# Side-chain replacements in a minibinder against asparaginase

The target is a bacterial protein identified as an asparaginase, and its sequence may represent just one domain.

Target sequence: MAQENVQVPITGKIISVNVKAGDAVQEGDIICILESMKMENPILAPTGGTIAQIGVVADQTVKPGDTIAVIEYE

Starting minibinder, 93 residues: GPNRPRVKSSKVDDDSGSAVVEHRGREISVNVWFDYDEGEWEAEAVGDFEVRVQDADGETVVVLDDKKGTIYYVVFFPDKSVEVFVQRHPHND

Predicted structure:
Amino acid sequence: MAQENVQVPITGKIISVNVKAGDAVQEGDIICILESMKMENPILAPTGGTIAQIGVVADQTVKPGDTIAVIEYE
Amino acid sequence: GPNRPRVKSSKVDDDSGSAVVEHRGREISVNVWFDYDEGEWEAEAVGDFEVRVQDADGETVVVLDDKKGTIYYVVFFPDKSVEVFVQRHPHND
């Protein structure tokens, strides 16, 4: 079992969180929508697996390095 | 994982910085500097990228979009450390 820490890449605001703990995801699935530089930026799962944790909520202001989600995979 | 980009080297001063990022055997050179005439941070990178810059809360992020589904985020932190993040489509070829 391995874990992937999906991190915020740029300062912005979380518009929506599209997954929850326990969800199965595939590479490329949208985890959340991040508004930055006046654009909505989908944050995508870098690998398939199961969402172990969600670290953000809608309307939260975030900075680079903040945890969005932890994905467990094989 | 092994497909994550990494910062190979960096140099950060009060009003400028540079970094070399490695990803999948390729190197990307990035420069950032404060333009005192315009009052804003500017950036450039070696390669075929659309380059944008965000300056927020003392962090300067250089956004490098290769227009092929990959976006790199090179973050210059107030403590003069540098990190890199990547977002990409699931296509691997």

The site combines strands and loops. The target's Pro9, Ile10, Met37 and Pro64 offer nonpolar surface, Thr11 and Ser36 offer hydrogen bonds, and Glu4 and Glu27 carry negative charge. The binder meets them mainly with side chains from its strands.

All structures and binding outcomes here are predictions from modelled complexes, not measurements. Each variant is made from the current lead, initially the starting design, and compared with it.

## Y73W

Is Y73W a favourable change for binding the target?

Result: No, it is predicted to be strongly unfavourable. The binder's Tyr73, on strand 7, rests against the target's Pro9 and Ile10. With tryptophan, no reliable binding arrangement emerges. The side chain is still aromatic, but its double ring may be too large for this spot.

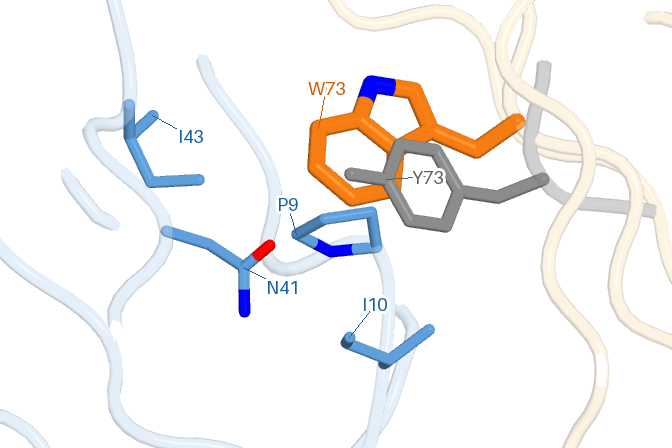
Y73W beside target Pro9, Ile10, Asn41 and Ile43, with the old side chain in gray, the new one in orange and target residues in blue. Only one of the repeated predictions is pictured each time, with dashes for its possible hydrogen bonds; some don't hold up in repeat predictions, and the text doesn't count them.

## P90R

Could P90R cost the binder some of its grip on the target?

Result: Yes, the predicted grip loosens greatly. Pro90 lies in a binder loop touching the target's Glu27 and Gly28, and the arginine variant cannot be placed with confidence. A positive charge near glutamate looks attractive, but proline's compact shape and backbone restraint may matter more.

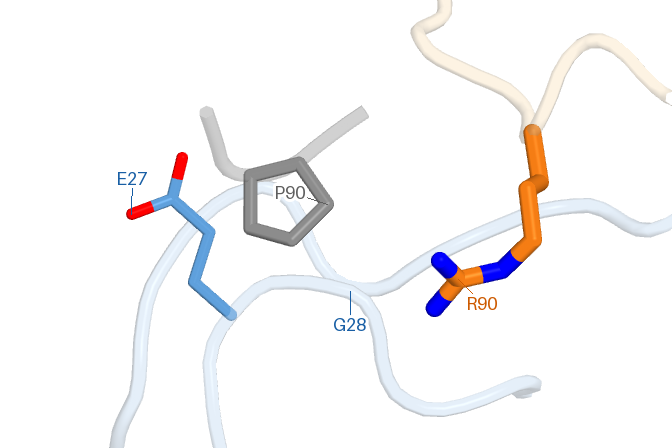
P90R, laid onto the earlier design's pose, with target Glu27 and Gly28.

## V75M

How does V75M affect the bound state?

Result: The modelled bound state is greatly destabilised. Val75, on binder strand 7, meets the target's Pro64, whereas methionine leaves the docking uncertain. Short, branched valine suits a strand, and a longer chain probably crowds the contact.

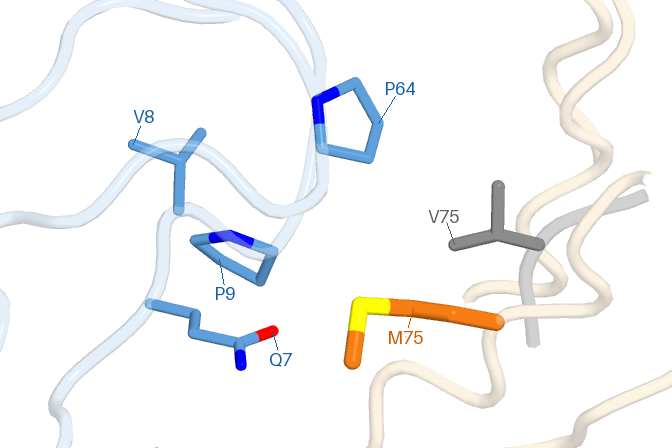
V75M with target Gln7, Val8, Pro9 and Pro64.

## N3P

What is the verdict on N3P?

Result: Neutral in the prediction, and the replacement is not kept. Neither asparagine nor proline makes a lasting target contact from this loop near the binder's amino terminus, which may explain the tolerance.

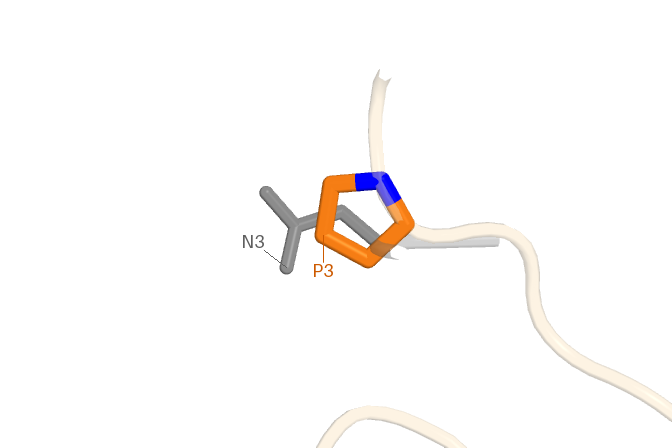
N3P, with no target residue close enough to draw.

## V53L

Does V53L favour binding?

Result: No, it is predicted to be highly unfavourable. Val53, on binder strand 5, only grazes the target's Met37, yet the leucine variant has no dependable placement. So faint a contact does not explain the loss. Leucine might disturb the binder's own packing.

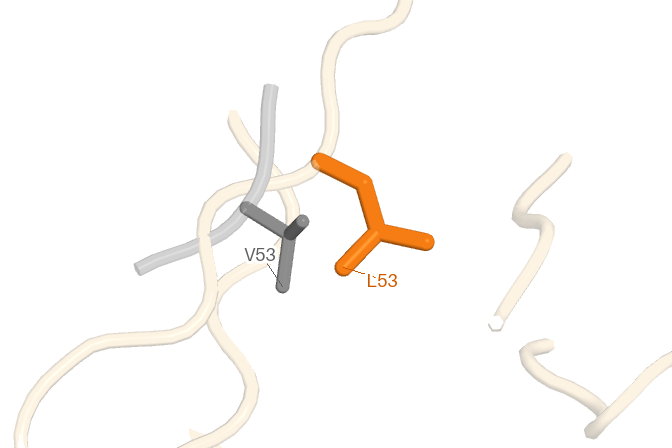
V53L, with no target residue within drawing range.

## Y73E

Might Y73E loosen the binder's grip?

Result: Yes, the computed grip is far weaker. Glutamate removes the ring that covers the target's Pro9 and Ile10, and no convincing complex forms in the model. A charge is a poor partner for these nonpolar residues. Together with Y73W, this suggests that both size and chemistry matter here.

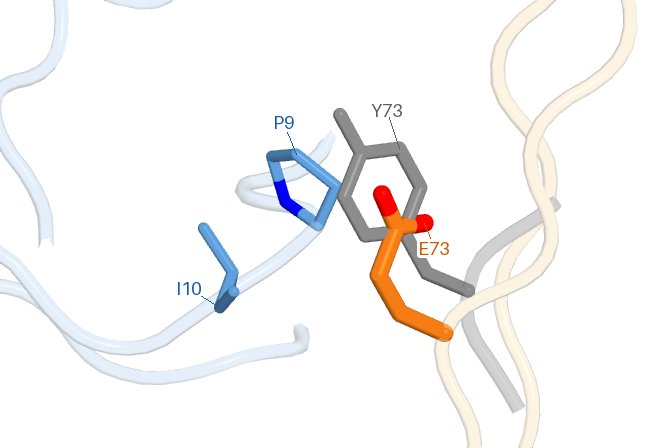
Y73E with target Pro9 and Ile10.

## E59W

How would you characterise the impact of E59W on the bound state?

Result: The bound state is predicted to be severely destabilised. Glu59, on binder strand 6, hydrogen-bonds to the target's Thr11 and touches its Pro64. With tryptophan the binder's position becomes uncertain, perhaps because the ring is bulky and cannot accept that hydrogen bond.

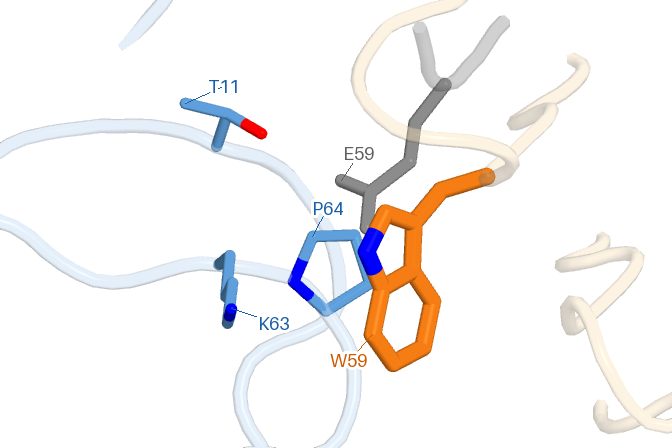
E59W with target Thr11, Lys63 and Pro64.

## E59K

What is the verdict on E59K?

Result: Strongly detrimental, as modelled. Glutamate's contacts with the target's Thr11 and Pro64 give way to a poorly defined complex. Lysine reverses the charge and may be repelled by the target's nearby Lys63.

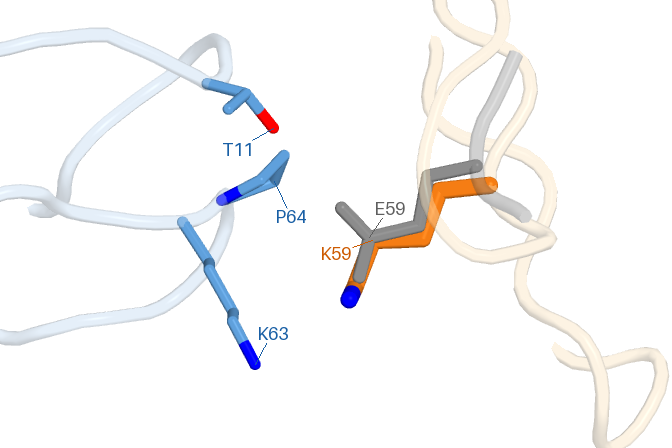
E59K with target Thr11, Lys63 and Pro64.

## F77Y

Would you expect F77Y to favour binding?

Result: Yes, it is predicted to be favourable, and the variant becomes the current lead. Both rings lie against the target's Pro64 from binder strand 7, while elsewhere the binder's Gln87 loses its hydrogen bond to the backbone of target Leu44. These contacts do not explain the gain, though tyrosine's hydroxyl may suit a partly exposed position.

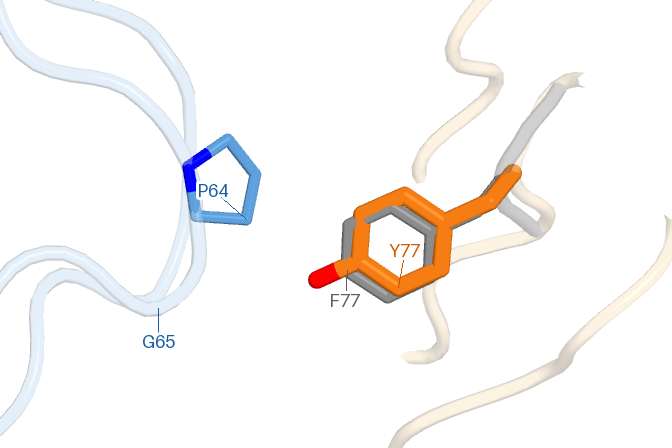
F77Y with target Pro64 and Gly65.

## G69R

Could G69R cost the binder some grip?

Result: No, the predicted grip tightens, and G69R joins F77Y in the current lead. Neither glycine nor arginine steadily touches the target from this binder loop. Elsewhere, binder Gln87 regains its bond to target Leu44, binder Arg88 forms a salt bridge with target Glu27, and binder Pro90 meets target Pro42, although binder His89 loses contact with Leu44. The benefit appears indirect, possibly through a change in the loop's shape.

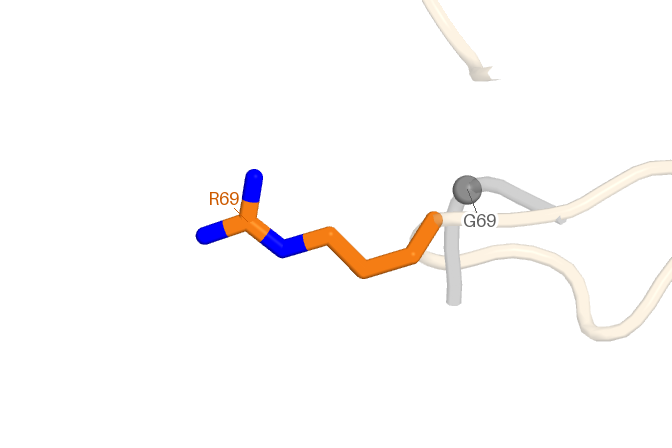
G69R, with no target residue near enough to show.

## R4Y and Q54V

What do R4Y and Q54V together do to the bound state?

Result: They greatly destabilise the modelled bound state. In the current lead, the loop residue Arg4 forms a salt bridge with target Glu4. The binder's Gln54, on strand 5, touches the target's Ile10, Thr11 and Met37 and hydrogen-bonds to its Ser36 and Thr11 backbone. The variant has no trustworthy docking. Tyrosine lacks the charge and valine the polar amide, but neither replacement can be blamed alone.

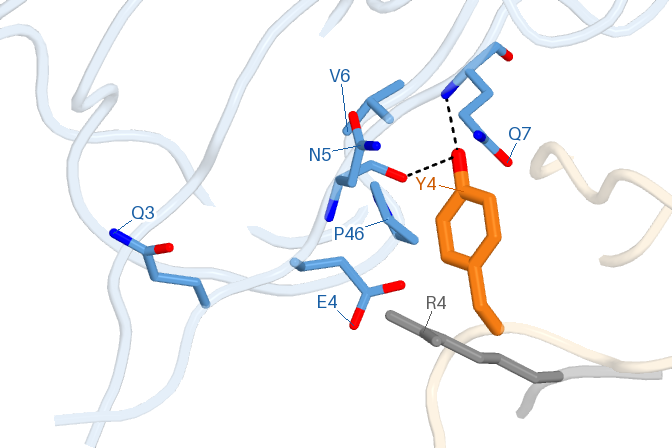
R4Y with target residues including Glu4, Asn5, Gln7 and Pro46.

## R52D and E59A

What is the verdict on R52D with E59A?

Result: Highly detrimental in the prediction. Arg52, on binder strand 5, lies along the target's Met37 and hydrogen-bonds to its backbone, while the binder's Glu59 now touches only target Pro64. The variant finds no clear binding position. Both new side chains are shorter and may fail to reach their partners, though their effects cannot be separated.

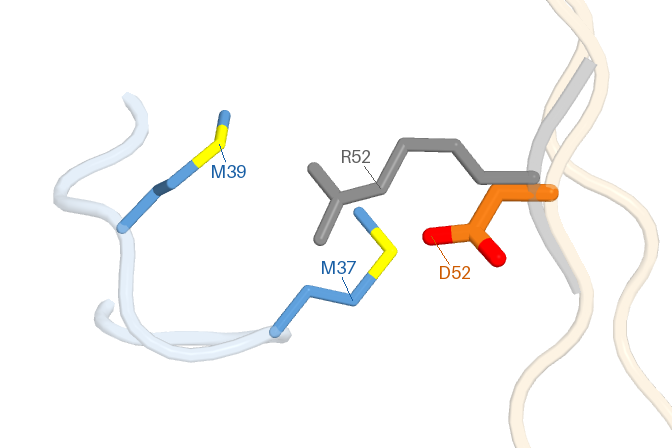
R52D with target Met37 and Met39.

## D13E

Is D13E a favourable change?

Result: It is predicted to be neither favourable nor harmful, and is not carried forward. Both acidic residues lack a steady target contact from binder strand 1. The binder's Glu59 stops touching target Pro64, suggesting that this particular contact contributes little.

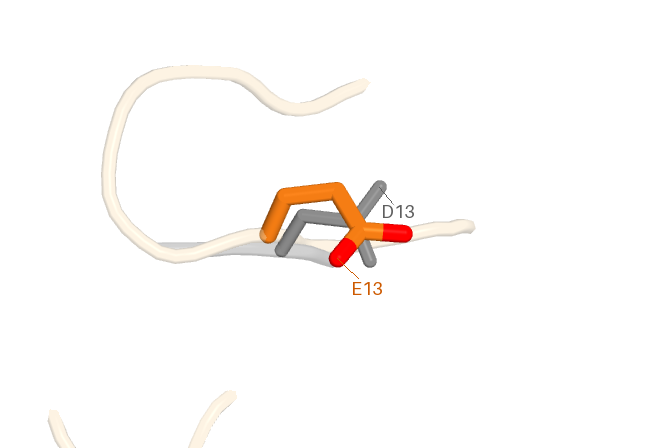
D13E, with no target residue close enough to draw.

## V75W

Could V75W weaken the binder's hold?

Result: Yes, the predicted hold weakens sharply. Valine fits against the target's Pro64, but the tryptophan variant cannot be reliably positioned. As with methionine, the likely problem is too little room.

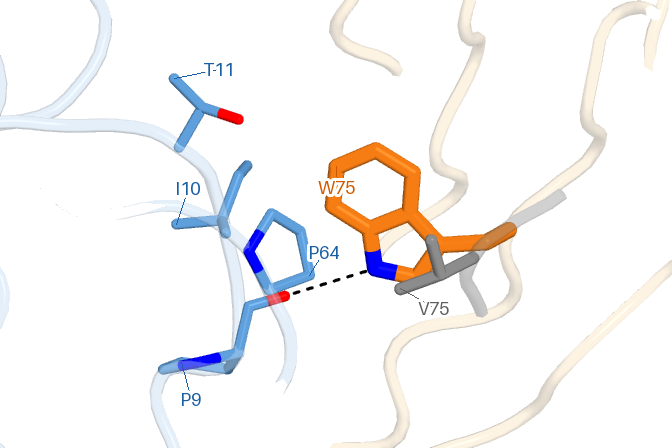
V75W with target Pro9, Ile10, Thr11 and Pro64.

## E59I

How does the bound state respond to E59I?

Result: The computed bound state is destabilised. Glutamate touches the target's Pro64, whereas isoleucine makes no lasting contact. The binder's Asp57 now hydrogen-bonds to target Thr11 and touches target Lys63, and the binder's Thr60 takes over from Val61 against target Ile10. This suggests a local shift into a poorer fit.

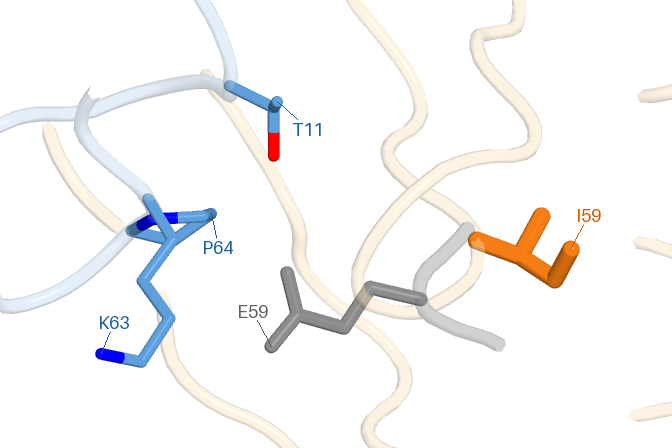
E59I with target Thr11, Lys63 and Pro64.

## A56H and T70A

What is the verdict on A56H with T70A?

Result: Strongly detrimental to predicted binding. Position 56, on binder strand 5, touches target Thr11 as either alanine or histidine, and position 70, on strand 7, has no steady target contact either way. Binder Glu59 parts from target Pro64, and binder Pro90 from target Pro42. Histidine may wedge the surfaces apart, or alanine may weaken its strand, and the pair leaves the cause open.

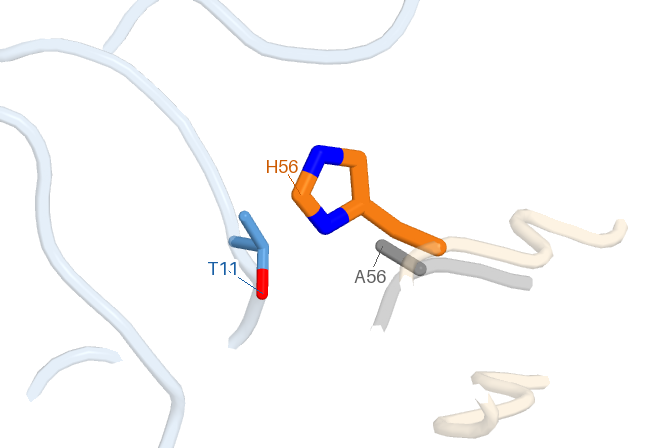
A56H with target Thr11.

## E59I and V61T

Are E59I and V61T together favourable for binding?

Result: Yes, the pair is predicted to be favourable, and both enter the current lead. On binder strand 6, Ile59 touches target Pro64 and Thr61 touches target Ile10, as their predecessors do. Since E59I alone fares worse in the same background, V61T makes the difference, perhaps by helping the strand stay seated. Threonine resembles valine in shape but carries a hydroxyl. The unchanged contacts do not explain the gain over the previous lead, and V61T alone is untested.

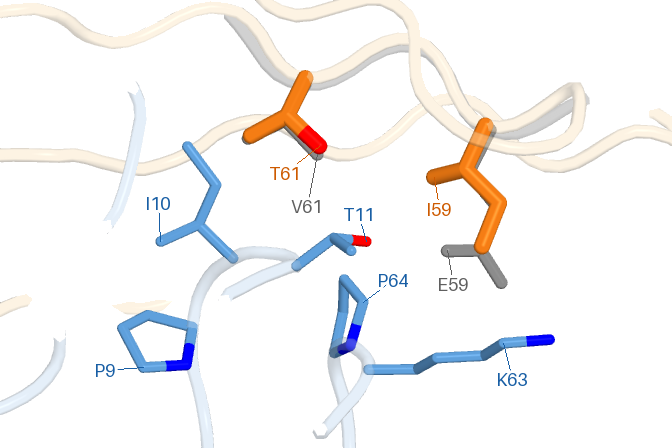
V61T and E59I with target Pro9, Ile10, Thr11, Lys63 and Pro64.

## Q54E

Might Q54E cost the binder some grip?

Result: Yes, the modelled grip loosens greatly. The binder's Gln54 touches the target's Ile10 and Met37 and hydrogen-bonds to its Ser36 and Thr11 backbone. Glutamate retains only the Met37 contact. Although similar in shape, it is charged and lacks glutamine's hydrogen-bond donor, which probably makes it a poor match here.

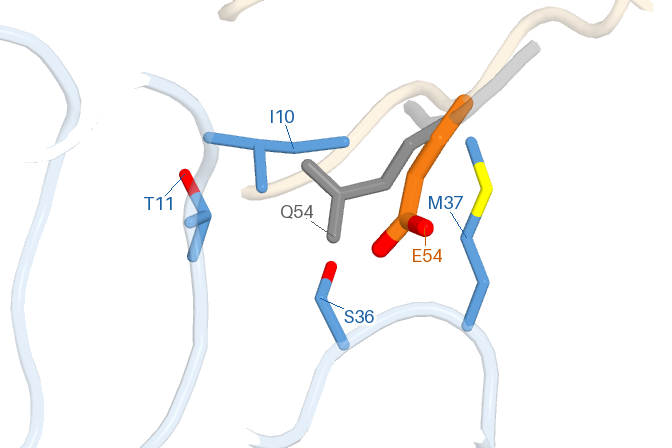
Q54E with target Ile10, Thr11, Ser36 and Met37.

## The overall best design

The best design carries E59I, V61T, G69R and F77Y. It is predicted to bind far better than the starting design, and its interface is modelled with confidence.

Final sequence: GPNRPRVKSSKVDDDSGSAVVEHRGREISVNVWFDYDEGEWEAEAVGDFEVRVQDADGITTVVLDDKKRTIYYVVFYPDKSVEVFVQRHPHND

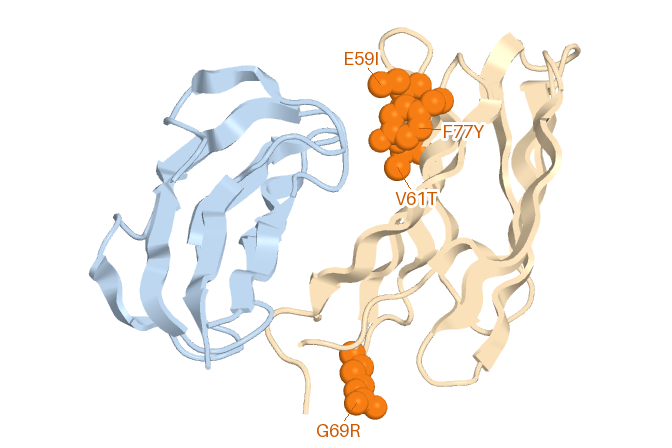
The whole final complex, with the target in pale blue, the binder in pale orange and side chains that differ from the start as orange spheres.

## What this target wants from a binder

The predictions favour closely sized side chains over the target's Pro9, Ile10 and Pro64. On the binder, that means tyrosine at 73 and 77, compact valine at 75, and isoleucine at 59 when paired with threonine at 61. The binder's Phe85 also covers this patch, though no variant tests it.

Next to the patch, the predictions favour a neutral amide, binder Gln54, bonding to the target's Ser36 and Thr11 backbone. The best model also has binder Arg52 against target Met37, small binder Ala56 against Thr11, and binder Gln87 bonded to the backbone of target Leu44. The binder's Arg4 and Arg88 pair with the target's Glu4 and Glu27, respectively. None of these supporting residues is tested alone. In the binder's loops, proline is preferred to arginine at 90, and arginine at 69 seems to help indirectly.

The predictions argue against extra bulk at binder positions 73 and 75, glutamate at 54 or 73, and leucine at 53. At 59, they disfavour tryptophan, lysine, and isoleucine without Thr61.